# Mutating a nanobody against a DUF1987 protein

The target is a DUF1987 domain-containing protein from Bacteroidota, possibly one domain of it: MKNLVIEGTKYTPEIKSDIQKKEIRFYGSSYPENANEFYQPVYEWVEKYFEKGESVLDVNFYIYYFNTSTSKCFMNLLEILEKNHKADHKINVNWYYSEDDEDSLDSGEKLFMEMDLNFKLIPVDKI

The starting binder is a 113-residue nanobody, numbered sequentially along its chain: QVQLQESGGGLVQPGGSLRLSCAASGTTSSPILMGWYRQAPGKERELVASINILGDPEYAESVEGRFTISRDNVKNTLYLQMNSLKPEDTAMYYCRDMIEGSWGQGTQVTVSS

Co-folded model of the target and the binder:
Amino acid sequence: MKNLVIEGTKYTPEIKSDIQKKEIRFYGSSYPENANEFYQPVYEWVEKYFEKGESVLDVNFYIYYFNTSTSKCFMNLLEILEKNHKADHKINVNWYYSEDDEDSLDSGEKLFMEMDLNFKLIPVDKI
Amino acid sequence: QVQLQESGGGLVQPGGSLRLSCAASGTTSSPILMGWYRQAPGKERELVASINILGDPEYAESVEGRFTISRDNVKNTLYLQMNSLKPEDTAMYYCRDMIEGSWGQGTQVTVSS
Repeated sequence: MKNLVIEGTKYTPEIKSDIQKKEIRFYGSSYPENANEFYQPVYEWVEKYFEKGESVLDVNFYIYYFNTSTSKCFMNLLEILEKNHKADHKINVNWYYSEDDEDSLDSGEKLFMEMDLNFKLIPVDKI
Repeated sequence: QVQLQESGGGLVQPGGSLRLSCAASGTTSSPILMGWYRQAPGKERELVASINILGDPEYAESVEGRFTISRDNVKNTLYLQMNSLKPEDTAMYYCRDMIEGSWGQGTQVTVSS
């Protein structure tokens, strides 16, 4: 299987995986015109990653803005991850936010509130 | 795991300039957030400047206007241009991946007449 590489735009995040580092990362803002279509490759990549026998994945978000349609797509991704976590895979989800960005912190908290996942909210300097 | 190597330190007179470099290896993706720190003998290590993957910098007040942080995401190299150097800038300067927490080994900057 190949790494996922989606270059960022003004309206859509950069999304890159690194199978050797056992990582997929998301950077930027997300308000695509068709969020379901934009995020479909992400779901497929994650499902294939675990189907191929991988047992560890770090999922790193460096997202400083996202709209309601993206929120639904992130929830769908988190559900896929939760299923694999319950199947005894080691999944770490990290939400990185700029220390002075309370909106990003709040948004991250709300996404993970009801999920059975190992997640962290990590303050850093301006992302 | 990211490996960081600084270079470009040295001895310089007050008012002089130096350019520090930090080569990042062991990764295929550009680091999200990088910084330069410094530590004078007997003092705490302090953040001098940071820069995100888009090239947006932040500076400590003590160096703003004199230092410029920059990065080359193709070469995975971080730079610090230091102008108008003062004796109080004398320190060991360290490169850091501020997400993964990795440190370089440091490069000495000495500002003395």

The site spans target strands bearing R25, Y27, Y62 and Y96, nearby K21, and the chain's tail, V124 to I127. Initially, the binder's CDR1 loop reaches both strands and tail, CDR2 meets target Y27 and the tail's end, and CDR3 lies against target Y62, Y96, V124 and D125.

All structures here are computed, so every effect on binding is a prediction rather than a measurement. Each mutant is built from the best design so far, and its mutations, always in the binder, are kept only if it beats that design.

1. Q: Does predicted binding go down after T27A and S50G?

A: Yes, sharply, and the model cannot place the binder reliably. T27 in CDR1 only grazes target K21, and S50 in CDR2 only grazes target D125. Such light contacts don't explain the loss, though removing two hydroxyls and adding a flexible glycine might unsettle the loops.

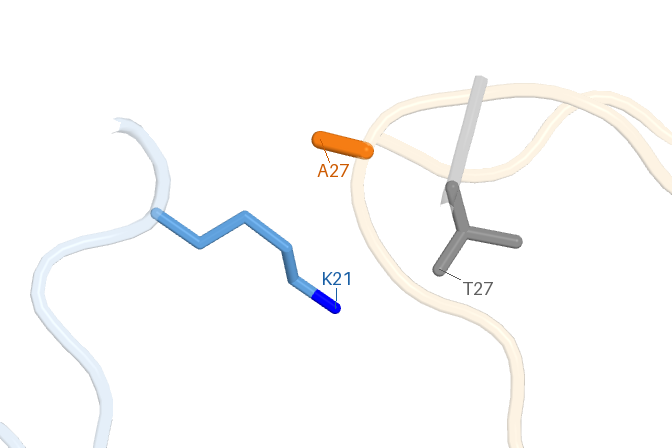
T27A near target K21, overlaid on the earlier pose, with the old side chain gray, the new one orange and target residues blue. Here and below, any dashes link polar atoms that lie close in one sampled model; the text follows the consensus of the predictions, so the two can differ.

2. Q: Is predicted binding preserved with I32L, M98Y and G101K?

A: No, it is reduced, and the binder sits differently. In CDR3, Y98 keeps methionine's contact with target D125, adds a backbone hydrogen bond to it and reaches target K126. Where glycine had no lasting contact, K101 forms a salt bridge with target E99 and touches target V124. But L32 in CDR1 loses isoleucine's hold on target R25, Y27 and Y62, which may outweigh those gains.

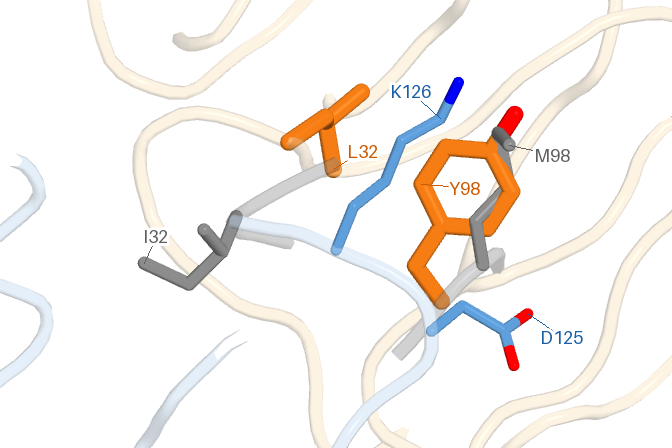
M98Y and I32L with target D125 and K126, the old binder overlaid on the new pose.

3. Q: Are S29F, L33P and L54G likely to hurt the interaction?

A: Yes, the prediction is far worse, with no dependable binding position. S29 only brushes target K16 and R25, but L33 rests against target V124 and D125, and L54 against target Y27. Proline restricts the backbone and may distort CDR1, although the three mutations can't be separated.

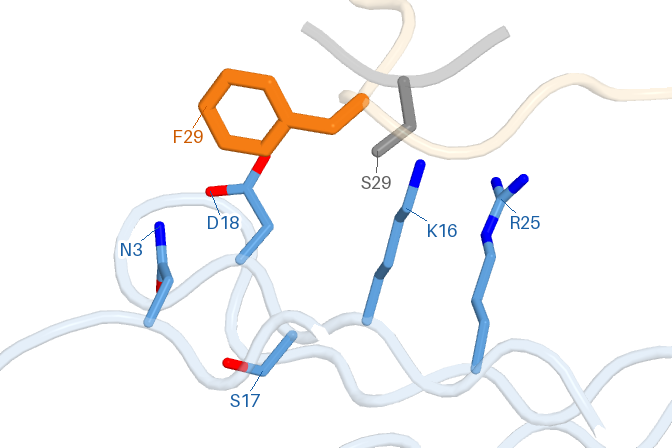
S29F with target N3, K16, S17, D18 and R25.

4. Q: Is the I32L, L33V mutant predicted to be better, worse or tied?

A: Much worse, and no convincing complex emerges. These CDR1 neighbors bridge the site, I32 touching target R25, Y27 and Y62, and L33 touching target V124 and D125. Both stay hydrophobic, but leucine branches differently and valine is shorter, so shape may matter as much as greasiness.

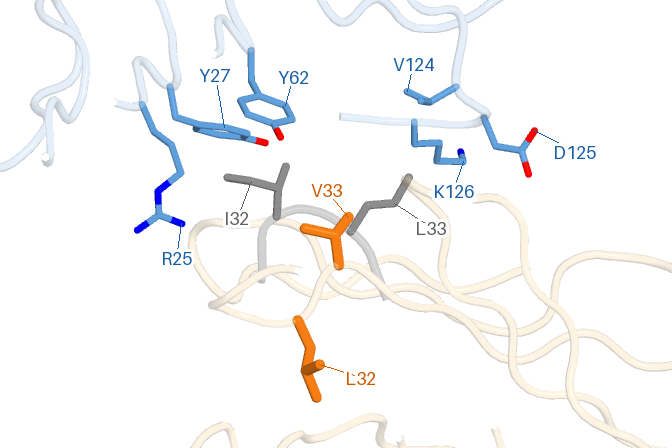
L33V and I32L with target R25, Y27, Y62 and V124 to K126.

5. Q: Is the S29Y, D56Y mutant predicted to at least match the best design so far?

A: Yes, it roughly ties, so it is not kept. Where serine barely reached, Y29 lies against target K16, D18, E23 and R25 and hydrogen-bonds to E23. Binder T28 also settles against target D18. However, Y56 loses aspartate's contact with target K126, and binder L33 leaves target D125, as does the similarly charged binder E58. Gains and losses appear to cancel.

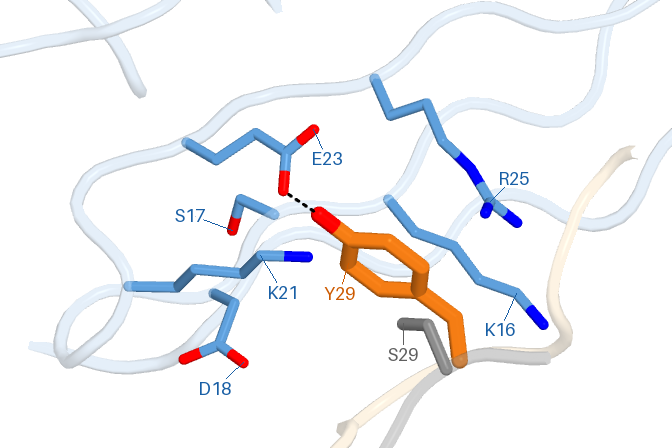
S29Y with target K16, S17, D18, K21, E23 and R25.

6. Q: Do I32V, N52M and D56W lower predicted binding?

A: Yes, steeply, leaving the binder's placement uncertain. Valine shortens the side chain that touches target R25, Y27 and Y62. Methionine cannot replicate N52's side-chain hydrogen bonding at the backbone of target I127, and tryptophan replaces an acid beside the positive target K126. Any of these could contribute.

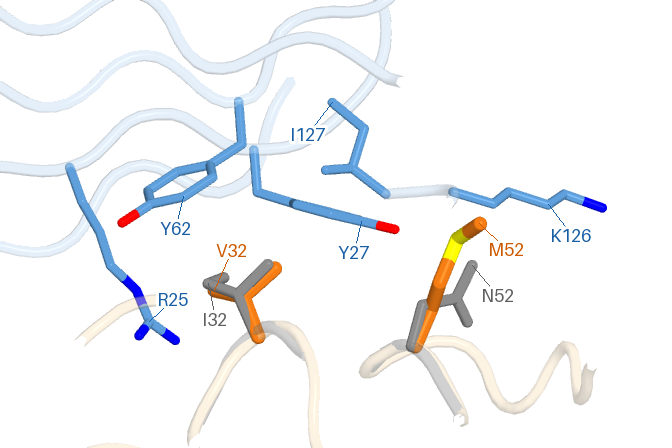
N52M and I32V on the earlier pose, with target R25, Y27, Y62, K126 and I127.

7. Q: Does predicted binding survive T27Q and I32Q?

A: No, it falls a long way, and the model finds no trustworthy arrangement. T27 hardly meets target K21, whereas I32 lies against target R25, Y27 and Y62. A polar amide is plausibly a poor substitute against those two rings, though it isn't tested alone.

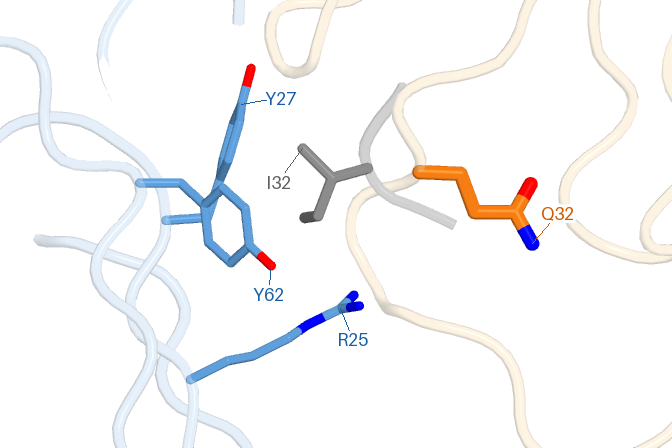
I32Q on the earlier pose, with target R25, Y27 and Y62.

8. Q: Should we expect T28Y and S29W to harm the interaction?

A: Yes, the predicted harm is large, with no reliable docking. The small originals only skim the target, T28 at D18 and S29 at K16 and R25. Mutant 5 accommodates tyrosine at position 29, so an aromatic ring there is not necessarily trouble. Two adjacent large rings may be too much.

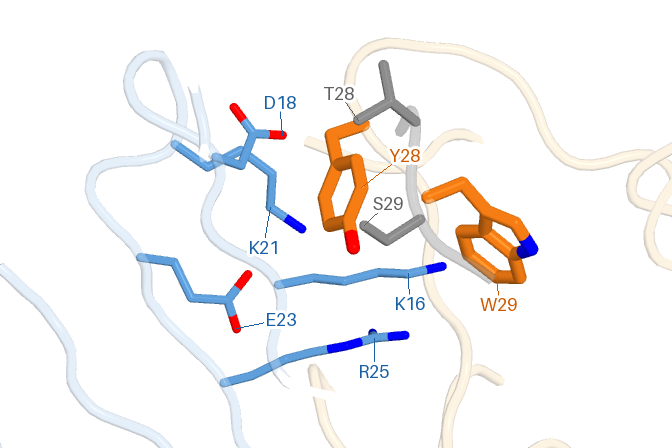
T28Y and S29W on the earlier pose, with target K16, D18, K21, E23 and R25.

9. Q: Better, worse or tied: what is the prediction for T27W, I32W and L54I?

A: Far worse, without a credible bound structure. One tryptophan replaces a marginal contact with target K21, and the other must fit where I32 meets target R25, Y27 and Y62. L54I also reshapes a contact with target Y27. Crowding is a reasonable guess.

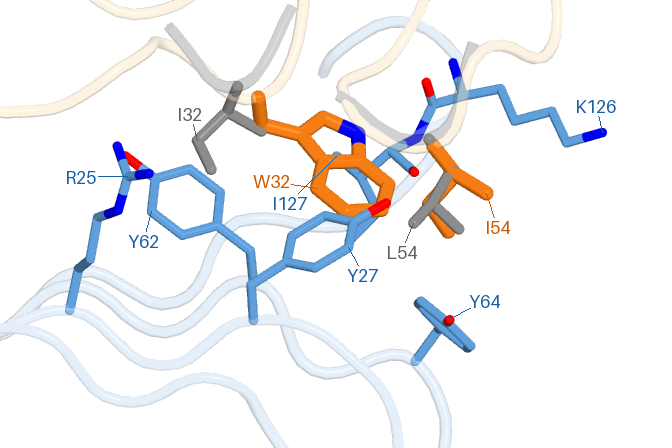
I32W and L54I on the earlier pose, with target R25, Y27, Y62, Y64, K126 and I127.

10. Q: Do L54G, M98Y and G101K clear the bar set by the best design so far?

A: Yes, the mutant is predicted to surpass it, and all three carry forward. Y98 adds a backbone hydrogen bond with target D125 and contact with target K126, while K101 pairs with the oppositely charged target E99 and touches target V124. G54 only skims target E14 and Y27, giving up leucine's firmer contact with that ring.

The binder shifts. Its P31 now meets target R25, L33 meets target I127, and S50 hydrogen-bonds to target K126, while S30 lets go of target R25 and I32 leaves target R25 and Y27. Mutant 2 has the same CDR3 mutations yet fares worse, so their value seems to depend on their company. Perhaps trimming L54 makes room for this fit.

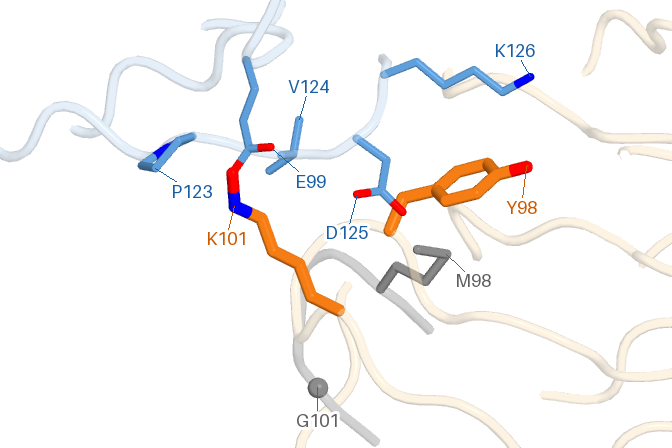
M98Y and G101K with target E99 and P123 to K126.

11. Q: Does predicted binding drop with N52S and Y98Q?

A: Yes, a great deal. N52 now hydrogen-bonds to target Y27, but the shorter serine only grazes Y27 and I127. Q98 hardly touches target D125, losing the backbone bond and the contact with target K126. The binder slides, regaining target R25 through S30 and I32 but losing the new contacts of P31, L33 and S50. The tyrosine ring may have helped hold the two backbones together.

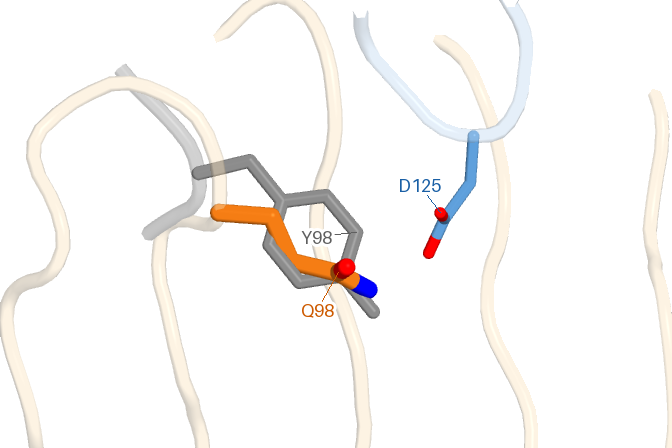
Y98Q with target D125, the old binder overlaid on the new pose.

12. Q: Is predicted binding maintained with R96K and I99L?

A: No, it is greatly reduced, and the binding position becomes unclear. In CDR3, R96 forms a salt bridge with target D125, and I99 nestles against target Y96 and V124. Lysine keeps the charge but lacks arginine's broad hydrogen-bonding tip, while leucine keeps the size but moves the branch. Exact geometry probably matters at one or both positions.

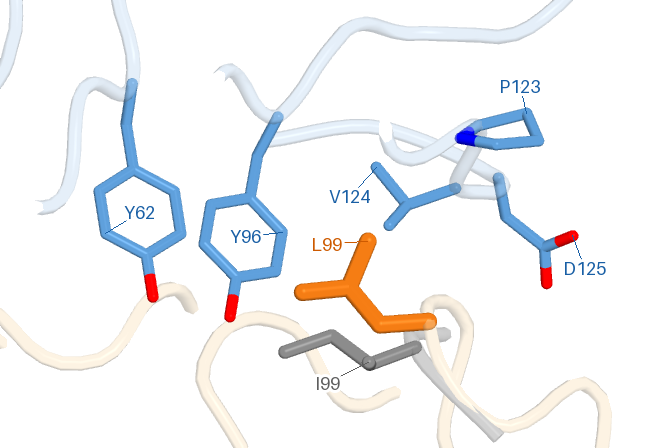
I99L on the earlier pose, with target Y62, Y96 and P123 to D125.

13. Q: Are S30E, L33Y and I53D expected to weaken the interaction?

A: Yes, severely, and the model settles on no firm placement. S30 hydrogen-bonds to target K21, L33 touches target I127, and I53 lies against target Y27 and Y62. Glutamate could in principle suit the lysine, but tyrosine adds bulk beside the tail, and burying aspartate against two rings is likely costly.

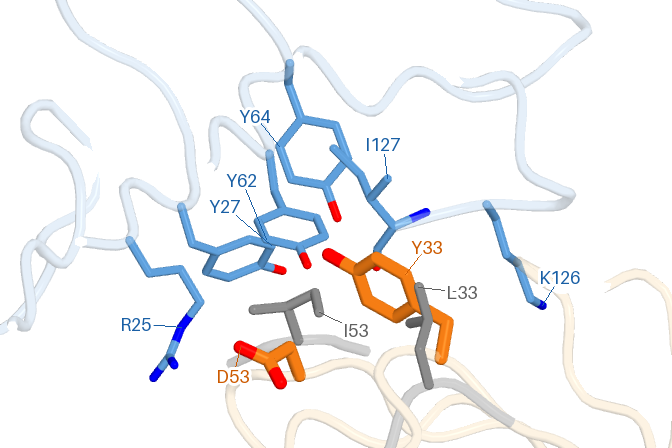
L33Y and I53D on the earlier pose, with target R25, Y27, Y62, Y64, K126 and I127.

14. Q: Would you tag the prediction for I32L and Y98F as better, worse or tied?

A: Better, and both carry forward. F98 keeps tyrosine's backbone bond with target D125 and its contacts with target D125 and K126, so the hydroxyl looks dispensable. Position 32 has no lasting target contact before or after, which may be why leucine is acceptable now, unlike in mutants 2 and 4. The contacts don't explain the gain or show which mutation supplies it.

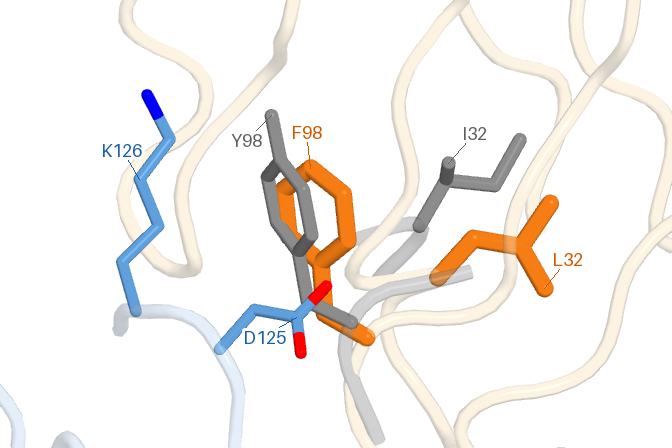
Y98F and I32L with target D125 and K126.

15. Q: Is a mutant with I53W and F98K predicted to equal the best design so far?

A: No, it falls far short and cannot be docked with any certainty. Tryptophan may overfill the space where I53 meets target Y27 and Y62. Lysine could pair with target D125, but it also removes the ring and puts a positive charge beside target K126.

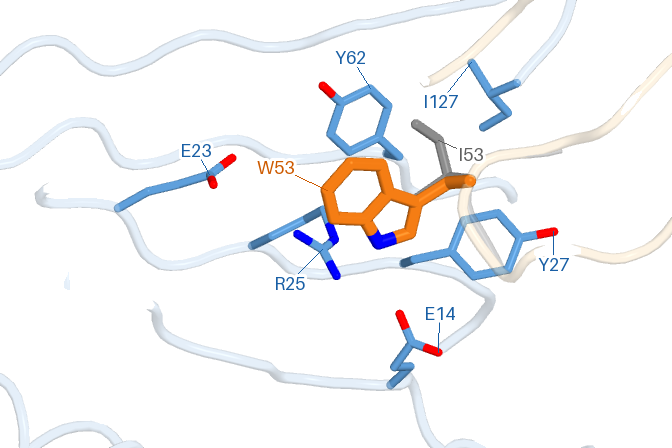
I53W on the earlier pose, with target E14, E23, R25, Y27, Y62 and I127.

16. Q: After S30I, P31A and F98I, does predicted binding decline?

A: Yes, heavily, with no well-defined complex. Isoleucine has no hydroxyl to continue S30's bond to target K21, and alanine loses the proline ring that rests on target R25. I98 remains hydrophobic but lacks the flat face that may suit target D125 and K126. The blame can't be divided.

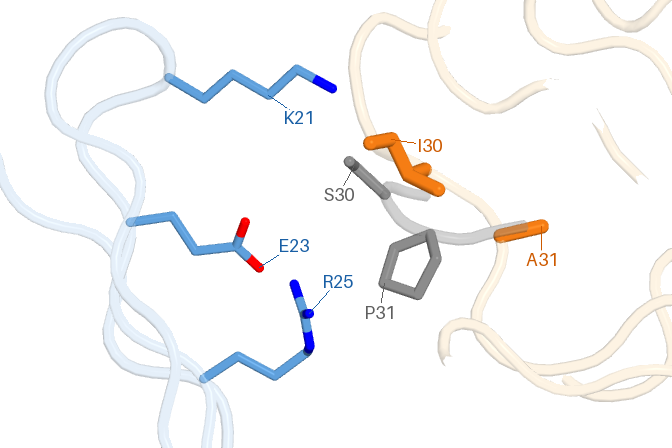
S30I and P31A on the earlier pose, with target K21, E23 and R25.

17. Q: Does predicted binding hold up with S30P and F98E?

A: No, it is much weaker, and the binder's position is in doubt. Proline removes the hydroxyl available to target K21 and stiffens CDR1. Glutamate replaces the ring lying along target D125 and K126, and although it could attract the lysine, it may be repelled by the aspartate.

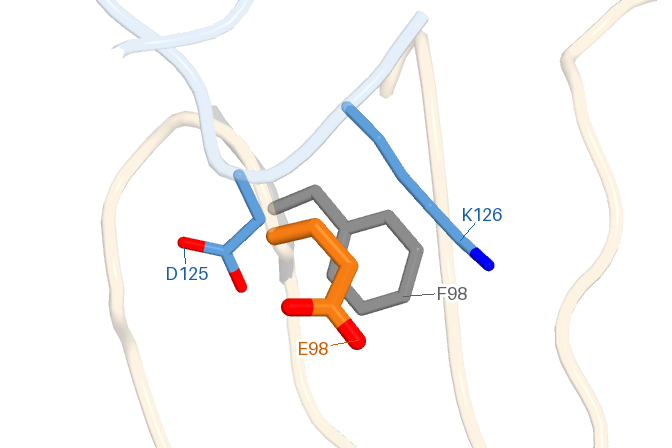
F98E on the earlier pose, with target D125 and K126.

18. Q: Are E58R and R96G likely to damage the interaction?

A: Yes, the predicted damage is large, and no reliable fit appears. Binder E58 forms a salt bridge with target K126, and binder R96 forms one with target D125. The mutations turn the first into a like-charge pairing and delete the second, which probably explains the loss.

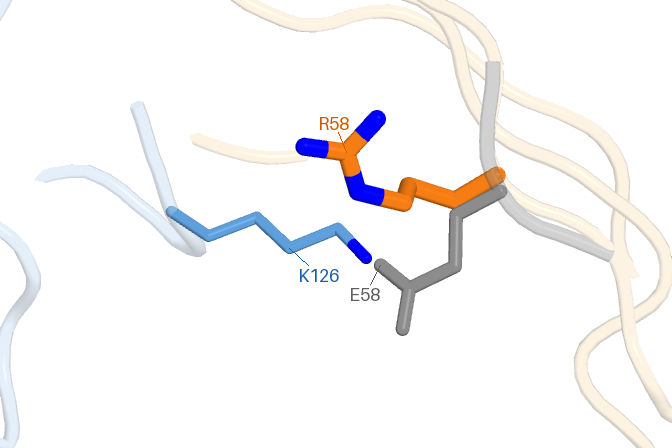
E58R on the earlier pose, with target K126.

The best design overall is mutant 14, which differs from the start by I32L, L54G, M98F and G101K. It is predicted to bind far better than the start, and its interface is modeled with confidence.

Its sequence is: QVQLQESGGGLVQPGGSLRLSCAASGTTSSPLLMGWYRQAPGKERELVASINIGGDPEYAESVEGRFTISRDNVKNTLYLQMNSLKPEDTAMYYCRDFIEKSWGQGTQVTVSS

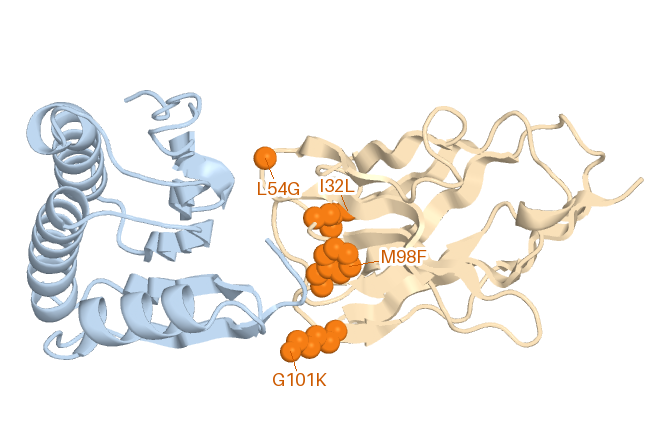
The whole final complex, with the target pale blue, the binder pale orange and side chains that differ from the start as orange spheres.

What does this target want? The predictions favor a close grip on its tail. That means an aromatic ring at binder position 98 along target D125 and K126, with a backbone hydrogen bond to D125. Matching charges surround it: binder R96 for target D125, binder E58 for target K126, and binder K101 for target E99.

They also favor medium-sized hydrophobic side chains, with binder L33 against target I127, binder I53 against target Y27 and Y62, and binder I99 against target Y96 and V124. Binder P31 rests on target R25, and the small polar S30, S50 and N52 hydrogen-bond to target K21, K126 and Y27, respectively. Glycine at binder position 54 accompanies this fit.

The predictions disfavor charged or polar replacements at binder position 98, bulk or charge at 53, reshaping 33, and breaking the salt bridges to the tail. Because every mutant combines mutations, these preferences are inferences about combinations, and even a conservative swap can fare differently once the binder shifts.